User: The target is 1,2-phenylacetyl-CoA monooxygenase, subunit D, from bacteria.
Target sequence: MDSIPVISEPLAERMARRRDSAYPALWDLLDQVKDPEIPVLSLWDLGVLQDIVVADQTVLVTITPTYSGCPALREMQQDIDSVLIAAGYAKVEIATQLAPAWSTEMISEKGRQQLLDYGIAPPVSRRGQPICCPRCASPKTQLISQFGSTACKALYCCEHCAEPFDYFKCL
Starting minibinder, the first parent sequence: NPEELAEEAMRKILYYVLGLGKKLTEEEFIELLDLMTEKDKQDMLGFFEMQYGKPKKYTKEEREPYAIGIKIIKKVLSR

Modelled complex:
Amino acid sequence: MDSIPVISEPLAERMARRRDSAYPALWDLLDQVKDPEIPVLSLWDLGVLQDIVVADQTVLVTITPTYSGCPALREMQQDIDSVLIAAGYAKVEIATQLAPAWSTEMISEKGRQQLLDYGIAPPVSRRGQPICCPRCASPKTQLISQFGSTACKALYCCEHCAEPFDYFKCL
Amino acid sequence: NPEELAEEAMRKILYYVLGLGKKLTEEEFIELLDLMTEKDKQDMLGFFEMQYGKPKKYTKEEREPYAIGIKIIKKVLSR
Repeated sequence: MDSIPVISEPLAERMARRRDSAYPALWDLLDQVKDPEIPVLSLWDLGVLQDIVVADQTVLVTITPTYSGCPALREMQQDIDSVLIAAGYAKVEIATQLAPAWSTEMISEKGRQQLLDYGIAPPVSRRGQPICCPRCASPKTQLISQFGSTACKALYCCEHCAEPFDYFKCL
Repeated sequence: NPEELAEEAMRKILYYVLGLGKKLTEEEFIELLDLMTEKDKQDMLGFFEMQYGKPKKYTKEEREPYAIGIKIIKKVLSR
């Protein structure tokens, strides 16, 4: 490793919360909870899982939604609850954080690579950066629709290979 | 700038339909739609219709904002 990577402040803050946590086993346990629409992608790597604390024997899990819609959010909450109950935690509360809002800066480096491997263009770091085709890496792509199969995806077309693809966006 | 205003408008409408933000009056909804391009409004209508058509995915209460949104978007597009 020949340099310290620059990571966003929201991601760095989330990484610090997990690193410094009194409950590392709970964080590791929840790594098995995946996005319902992208099953290789954990809620941690997506940036949805924000915090875990234990107070008065209650596990409090804080998540931030990605605009995936109510069924995805409900399914995520059910999966978190099920995993913790199966592991023997009797009292689980799930809080939804709306401020600060989820942003693409919260996605881990691993999460970005997982999106790309799944055929979804990962979010760009800055507004105005070209959105590259996940198949051929060409920056010559065109927005087809702001609304793909979910609110958190846009539909693009690669002008080089003439193939459509999803772009994972922050809206 | 107009592009940022349109994105913010789309965000507010999506928060409302997802049950994550404050309810919008019809007048507030129309004002937000008026910040969007015709293409974005048409695309949003198609998206809402697609979501509304998934009754096994949504509860009745979760589907209602999409039904309301469809009605309002159609009204705005017909002006």
Every structure and every ranking discussed here is computed; nothing has been measured in a laboratory. Take M10E first. What does Met10 do, and what happens with Glu there?

Reply: Met10 sits on the binder's helix 1 and packs against the target's Phe147. With M10E, the design is expected to be a much weaker binder, and the model no longer finds a docked arrangement it trusts. A likely reason is that a charged side chain is a poor partner for the greasy ring of Phe147. The parent sequence stays as it is.

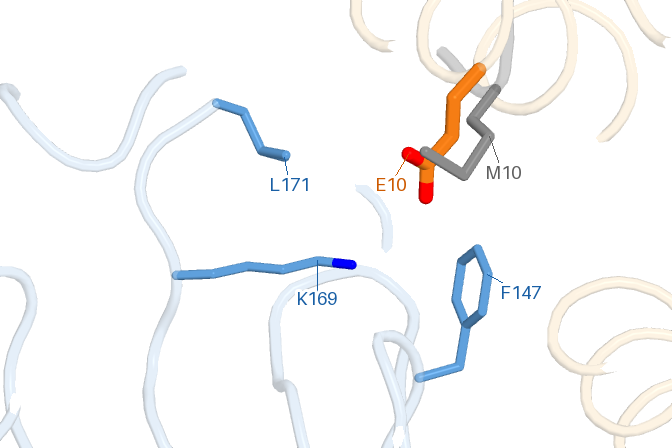
M10E: old Met10 in gray, new Glu10 in orange, and the target's Phe147, Lys169 and Leu171 in blue. Throughout, dashed lines are the polar contacts of just the one model drawn; the text counts only contacts that most of the models share.

User: Next, two mutations on helix 3 together: M44F and F47G.

Reply: In the parent sequence, Met44 packs on the target's Phe147, while Phe47 covers Phe147, Thr150 and Ala151. The double mutant ranks far lower, again without a reliable docked pose. Gly47 has no side chain to replace the lost aromatic surface, which probably hurts, but the pair was tested together, so M44F can't be judged separately. The parent is unchanged.

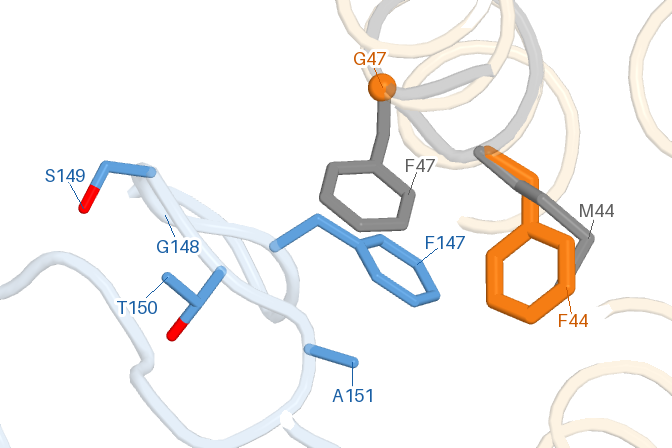
F47G and M44F laid onto the earlier design's pose, near the target's Phe147, Gly148, Ser149, Thr150 and Ala151.

User: What about M50F, also on helix 3?

Reply: Met50 rests against the target's Ser149. Swapping in Phe leaves the design level with its parent in the prediction. Phe50 only grazes Ser149, and the binder's Lys57 loses its packing on the target's Pro71. Extra aromatic bulk seems to gain nothing beside a small polar serine. The parent carries on without the mutation.

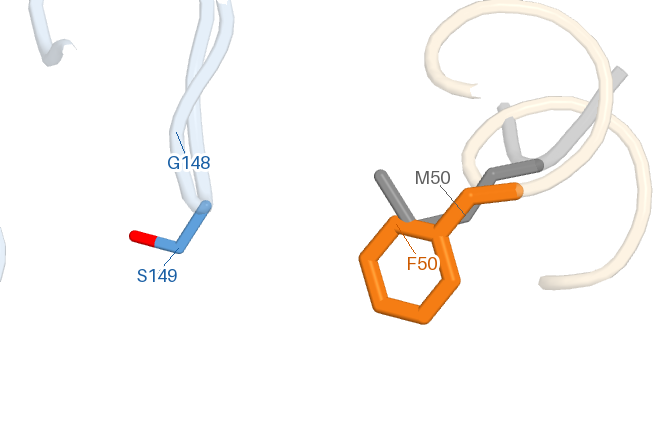
M50F beside the target's Gly148 and Ser149.

User: Then Y58R, in the loop before helix 4?

Reply: Tyr58 packs on the target's Pro71. The Arg58 design comes out behind in the prediction, and its placement on the target is uncertain. One possible reason is the loss of an aromatic ring that suits proline, though without a dependable pose the contacts can't confirm it. Tyr58 stays in the parent sequence.

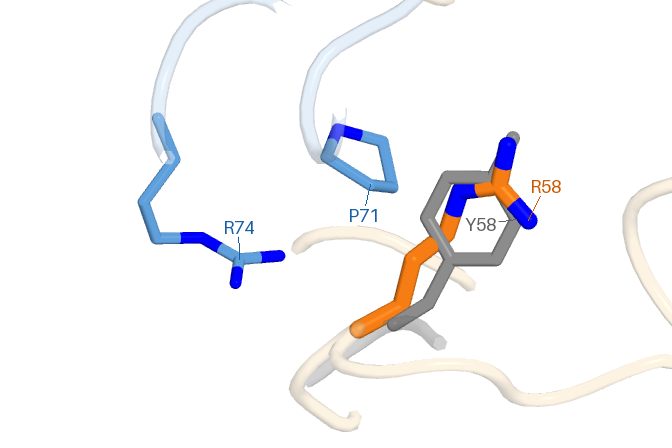
Y58R laid onto the earlier design's pose, near the target's Pro71 and Arg74.

User: Now L18G, near the end of helix 1.

Reply: Leu18 packs on the target's Tyr67 and Gly69. Despite giving up that side chain, the Gly18 design ranks higher than its parent. The backbone of Gly18 now forms a hydrogen bond with the backbone of the target's Cys70. Perhaps removing the bulky side chain makes room for that closer approach. L18G is carried forward into a new parent sequence.

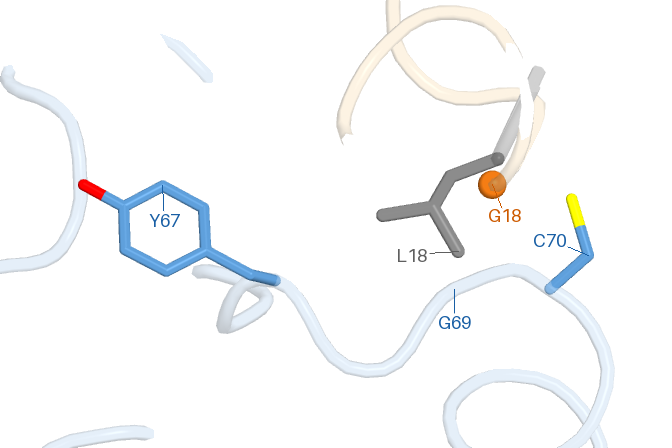
L18G beside the target's Tyr67, Gly69 and Cys70.

User: On that new parent, M50R and E62D together?

Reply: Met50 touches the target's Ser149; Glu62, on helix 4, packs on Cys70 and forms a salt bridge with Arg74. The double mutant comes out ahead in the prediction. The side chain of Arg50 hydrogen-bonds to the backbone of the target's Phe147 and Gly148, while Asp62 keeps the salt bridge and packs on Pro71 instead of Cys70. Leu20 also gains packing on Gly69. A long, polar arginine plausibly suits exposed backbone better than methionine does, but the gain belongs to the pair. Both mutations enter the parent sequence.

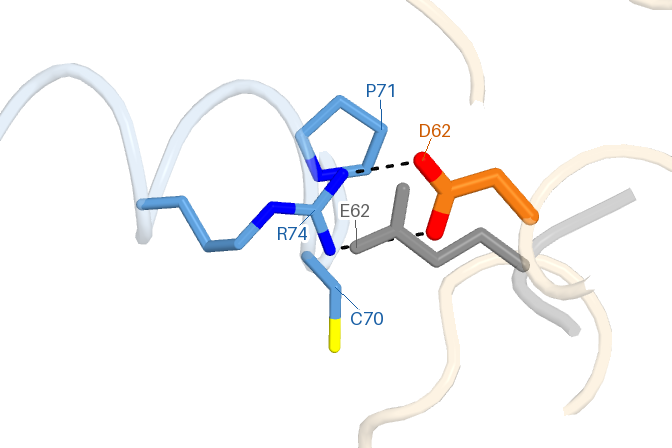
E62D beside the target's Cys70, Pro71 and Arg74.

User: Three at once: L14F, F47Y and T59S.

Reply: Leu14, on helix 1, packs on the target's Phe147; Phe47 spans Phe147, Thr150 and Ala151; Thr59, in the loop before helix 4, only brushes Arg74. The triple mutant is predicted to be on a par with its parent. Phe14 reaches more of the target, namely Tyr67, Phe147, Ala151 and Leu171, and Tyr47 keeps the contacts of Phe47, but Ser59 touches nothing steadily. Nearby, Arg11, Tyr15 and Asp43 gain contacts, while Glu7 and Leu20 each lose one. More contact does not bring a better ranking here, and the contacts don't say why. The parent stays put.

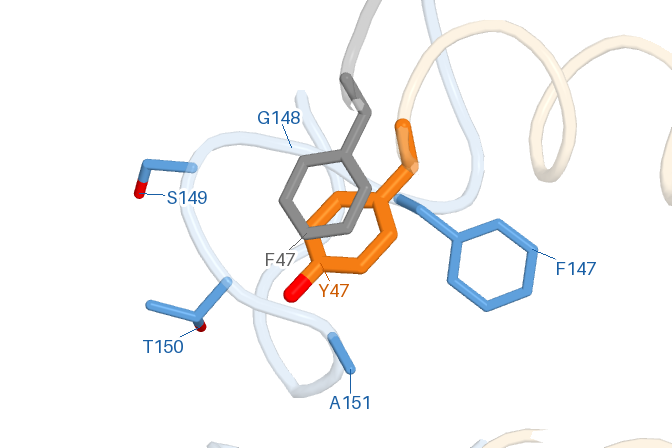
F47Y beside the target's Phe147, Gly148, Ser149, Thr150 and Ala151.

User: How about R11L with D62V?

Reply: Arg11, on helix 1, packs on the target's Leu171. Asp62 packs on Pro71 and pairs with Arg74. This design ranks lower. Leu11 moves its packing to Tyr67, and Val62 still covers Pro71 but cannot form a salt bridge with Arg74. Arg50 also loses its hydrogen bond to the backbone of Phe147. The missing negative charge opposite Arg74 is a reasonable suspect, though R11L may contribute too. Neither mutation is kept.

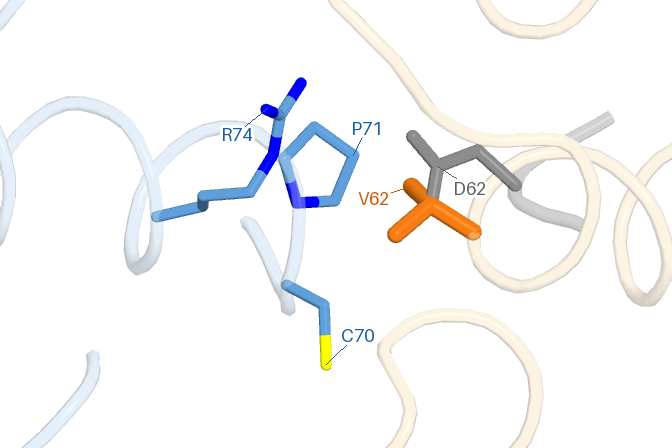
D62V beside the target's Cys70, Pro71 and Arg74.

User: Y58R returns, this time with K22E and Q51E. Does the company matter?

Reply: Before the change, Lys22, in a loop, has no steady contact; Gln51, on helix 3, skims Ser149; and Tyr58 packs on Pro71. The triple mutant is expected to be a much stronger binder than its parent. Arg58 now packs on Pro71, while Glu22 and Glu51 touch the target no more than their predecessors did. The new contacts come from unmutated residues: Glu4 with Arg127, Met36 with Phe147 and Asp40 with Gln146. Glu7 loses Leu171. Y58R alone fell behind in an earlier parent, so the gain can't be assigned to it, and the contacts don't fully explain the jump. All three mutations join the parent sequence.

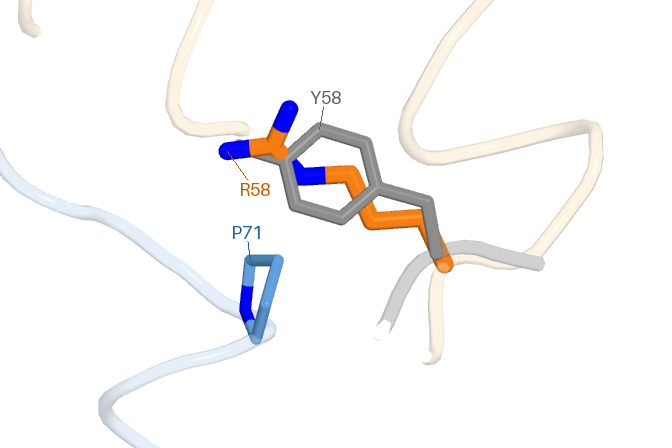
Y58R beside the target's Pro71.

User: From there, R11A plus D43T?

Reply: Arg11 packs on the target's Tyr67 and Leu171, and Asp43, on helix 3, packs on Ser145. The design falls far behind in the prediction, with no trustworthy docked pose. Alanine is too short to replace arginine's reach, and threonine lacks aspartate's charge; either loss could matter, and the pair doesn't separate them. The parent remains.

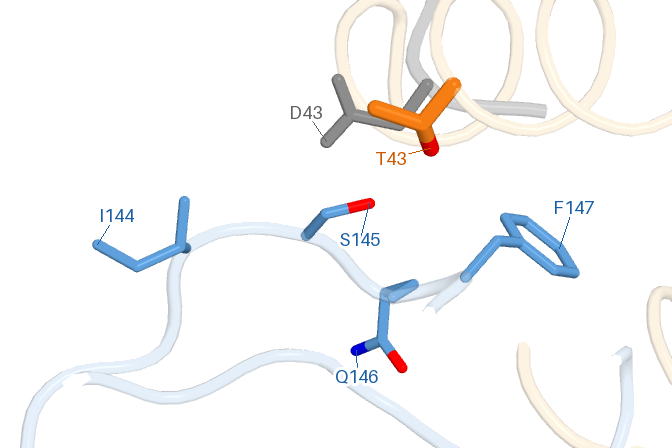
D43T beside the target's Ile144, Ser145, Gln146 and Phe147.

User: L14E alone?

Reply: Leu14 packs on the target's Tyr67 and Phe147. Glu14 makes the design rank far lower, even though it forms a salt bridge with the target's Lys169 and still touches Phe147. Contact with Tyr67 goes, and so do those of Arg11 with Tyr67, Met36 with Phe147 and Asp40 with Gln146; Asp43 gains Phe147. The new salt bridge apparently doesn't repay placing a charge among aromatic rings. Leu14 stays.

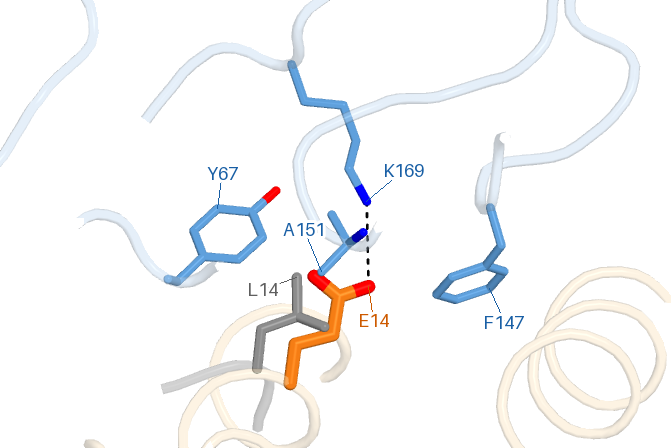
L14E beside the target's Tyr67, Phe147, Ala151 and Lys169.

User: Y15A with R58G?

Reply: Tyr15, on helix 1, packs on the target's Tyr67 and hydrogen-bonds to the backbone of Leu98. Arg58 packs on Pro71. Trimming both is expected to give a much weaker binder. Ala15 has no steady contact, and Gly58 just skims Pro71 and Arg74. Met36 and Asp40 lose their contacts as well, while Glu7 gains Leu171 and Asp43 gains Phe147. Losing two large side chains likely strips away useful surface, in shares that can't be told apart. The parent doesn't change.

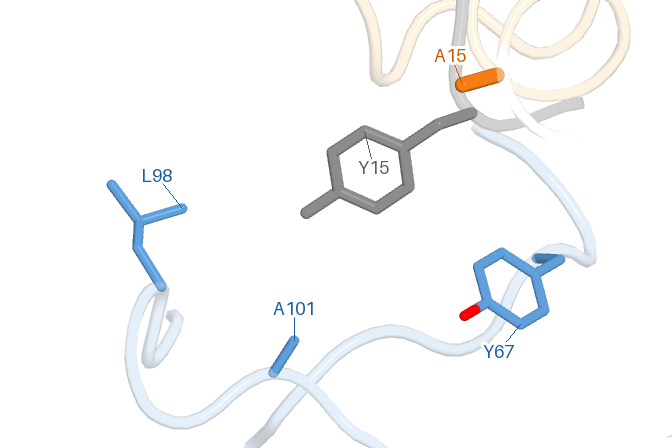
Y15A beside the target's Tyr67, Leu98 and Ala101.

User: What if position 11 gets bigger instead, with R11W?

Reply: Arg11 lies against the target's Tyr67 and Leu171. The Trp11 design comes out behind its parent, although Trp11 keeps both contacts and adds Lys169. Tyr15 gains a hydrogen bond to Tyr67, and Asp43 gains Phe147. On the other side of the ledger, Glu4 loses both its packing and its salt bridge with Arg127, and Met36 lets go of Phe147. The lost charge pairing may outweigh the added surface. Arg11 is retained.

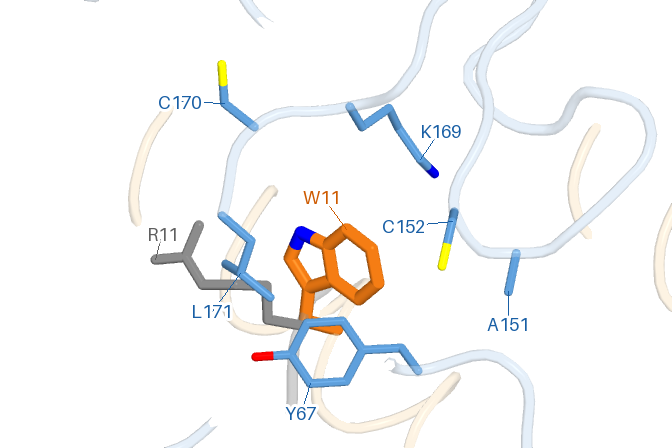
R11W beside the target's Tyr67, Ala151, Cys152, Lys169, Cys170 and Leu171.

User: And F47Y by itself?

Reply: Phe47 packs on the target's Phe147, Thr150 and Ala151, and Tyr47 touches the same three. Even so, the design ranks lower. The only listed loss is Glu4's packing on Arg127. Tyrosine's added polarity may be unwelcome in this greasy patch, but the contacts alone don't settle it. Phe47 stays in the parent.

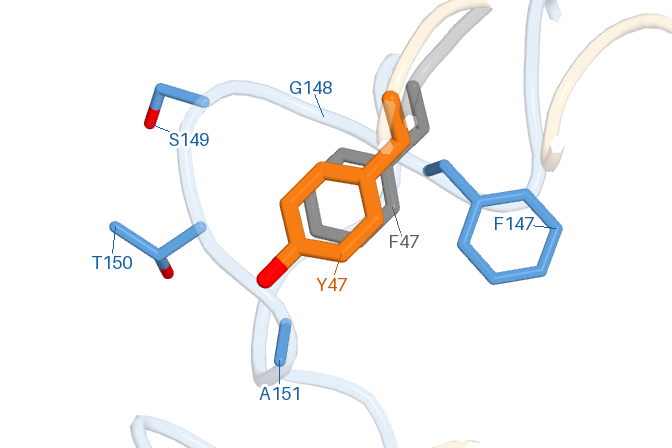
F47Y on its own, beside the target's Phe147, Gly148, Ser149, Thr150 and Ala151.

User: L14V, F47T and K57V together?

Reply: Leu14 covers the target's Tyr67 and Phe147; Phe47 covers Phe147, Thr150 and Ala151; Lys57, in the loop before helix 4, merely skims Pro71 and Arg74. The triple mutant is predicted to bind far more weakly. Val14 and Thr47 both miss Phe147, though Val14 picks up Ala151. Val57 does pack on Pro71, and Lys56 gains a salt bridge with Glu75. Glu4, Arg11 and Gly18 lose contacts, including Gly18's backbone bond to Cys70. Smaller side chains facing Phe147 are the likeliest weakness, without a way to divide the blame. The parent holds.

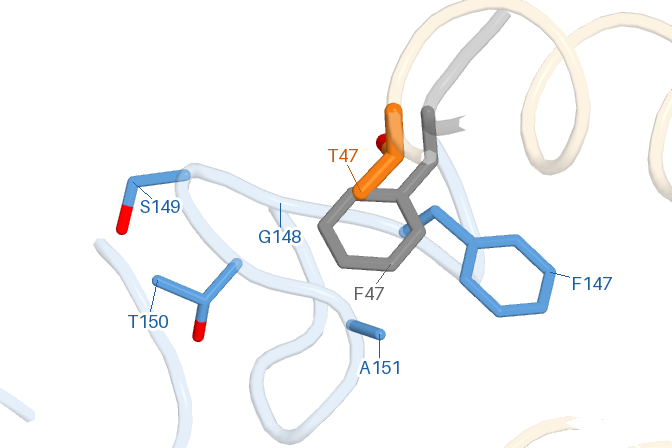
F47T beside the target's Phe147, Gly148, Ser149, Thr150 and Ala151.

User: L14A with G19L?

Reply: Leu14 packs on Tyr67 and Phe147, and Gly19, in the loop after helix 1, just touches Cys70. This design lands far behind in the prediction. Ala14 reaches only Ala151, Leu19 packs on Ser68, and the whole binder shifts on the target. Gly18 loses its backbone bond to Cys70, and Leu20 loses Pro65 and Gly69. A small residue at 14 and a bulky one at 19 could each disturb the fit. Neither is adopted.

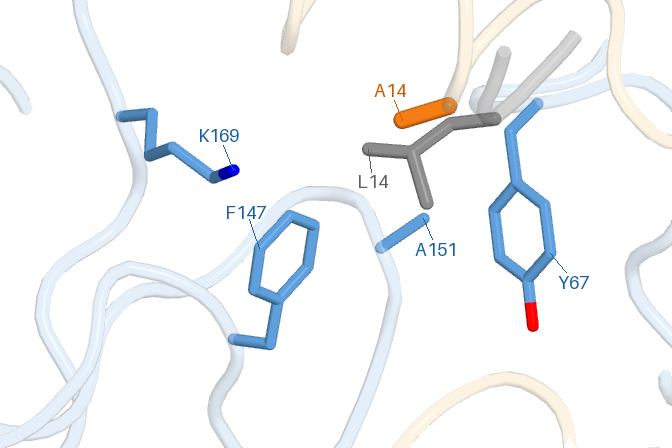
L14A beside the target's Tyr67, Phe147, Ala151 and Lys169.

User: L14I, Y15V and R58I?

Reply: Leu14 packs on Tyr67 and Phe147, Tyr15 packs on Tyr67 and bonds to the backbone of Leu98, and Arg58 packs on Pro71. The triple mutant is expected to be a weaker binder. Ile14 keeps only Phe147, Val15 keeps Tyr67 but not the hydrogen bond, and Ile58 has no steady contact. Met36 and Asp40 lose theirs too, while Leu20 gains Cys70. Valine can't make tyrosine's side-chain hydrogen bond, which may be part of the cost. The parent sequence stands.

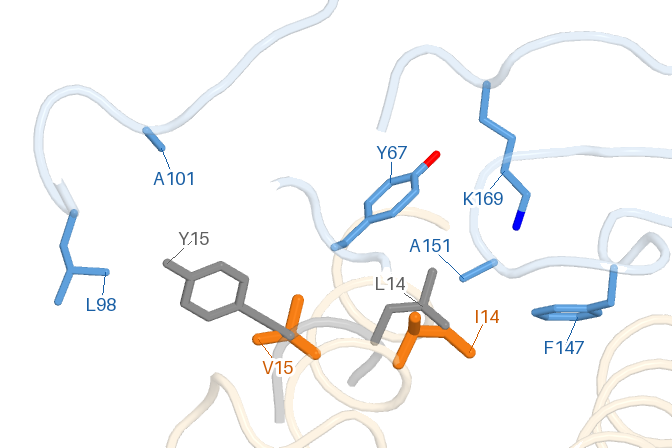
L14I and Y15V beside the target's Tyr67, Leu98, Ala101, Phe147, Ala151 and Lys169.

User: Which sequence stands at the end?

Reply: The one carrying L18G, M50R, E62D, K22E, Q51E and Y58R, which ranks far higher than the starting design, with a confidently predicted interface.
Final design: NPEELAEEAMRKILYYVGGLGEKLTEEEFIELLDLMTEKDKQDMLGFFEREYGKPKKRTKEDREPYAIGIKIIKKVLSR

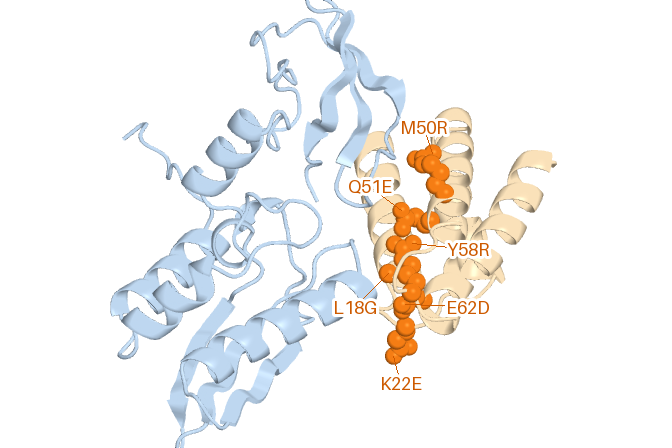
The whole final complex, with the target in pale blue, the binder in pale orange, and the side chains that differ from the start as orange spheres.

User: So what does this target want from a binder?

Reply: The predictions favor a greasy center around the target's Phe147. Met10, Leu14, Met44 and Phe47 all pack there. Glu fails badly at 10 and at 14, each tested alone. At 14, Val, Ala and Ile appear only in losing combinations, while Phe holds level in one. At 47, Phe is the safest choice: Tyr alone ranks lower, though it holds level in a combination, and Gly and Thr appear only in designs that fall far behind.

Around that center, polar and charged side chains seem to help. Arg11 is worth keeping, since Trp alone ranks lower and Leu and Ala sit in losing combinations. Tyr15 offers both a ring for Tyr67 and a hydrogen bond to Leu98's backbone; its replacements also lose, but always alongside other mutations. An acid at 62 can pair with Arg74, and Arg50 can reach the backbone of Phe147 and Gly148, although both arrived together. Glu4 and Glu7 can pair with Arg127.

At 18, glycine is favored over leucine on its own evidence, with a backbone bond to Cys70. Position 58 depends on context: Arg loses alone in the first parent but belongs to a much stronger trio later, and replacing it with Gly or Ile appears only in losing combinations. Above all, avoid putting acids against Phe147, and don't assume that more contacts mean a better predicted binder.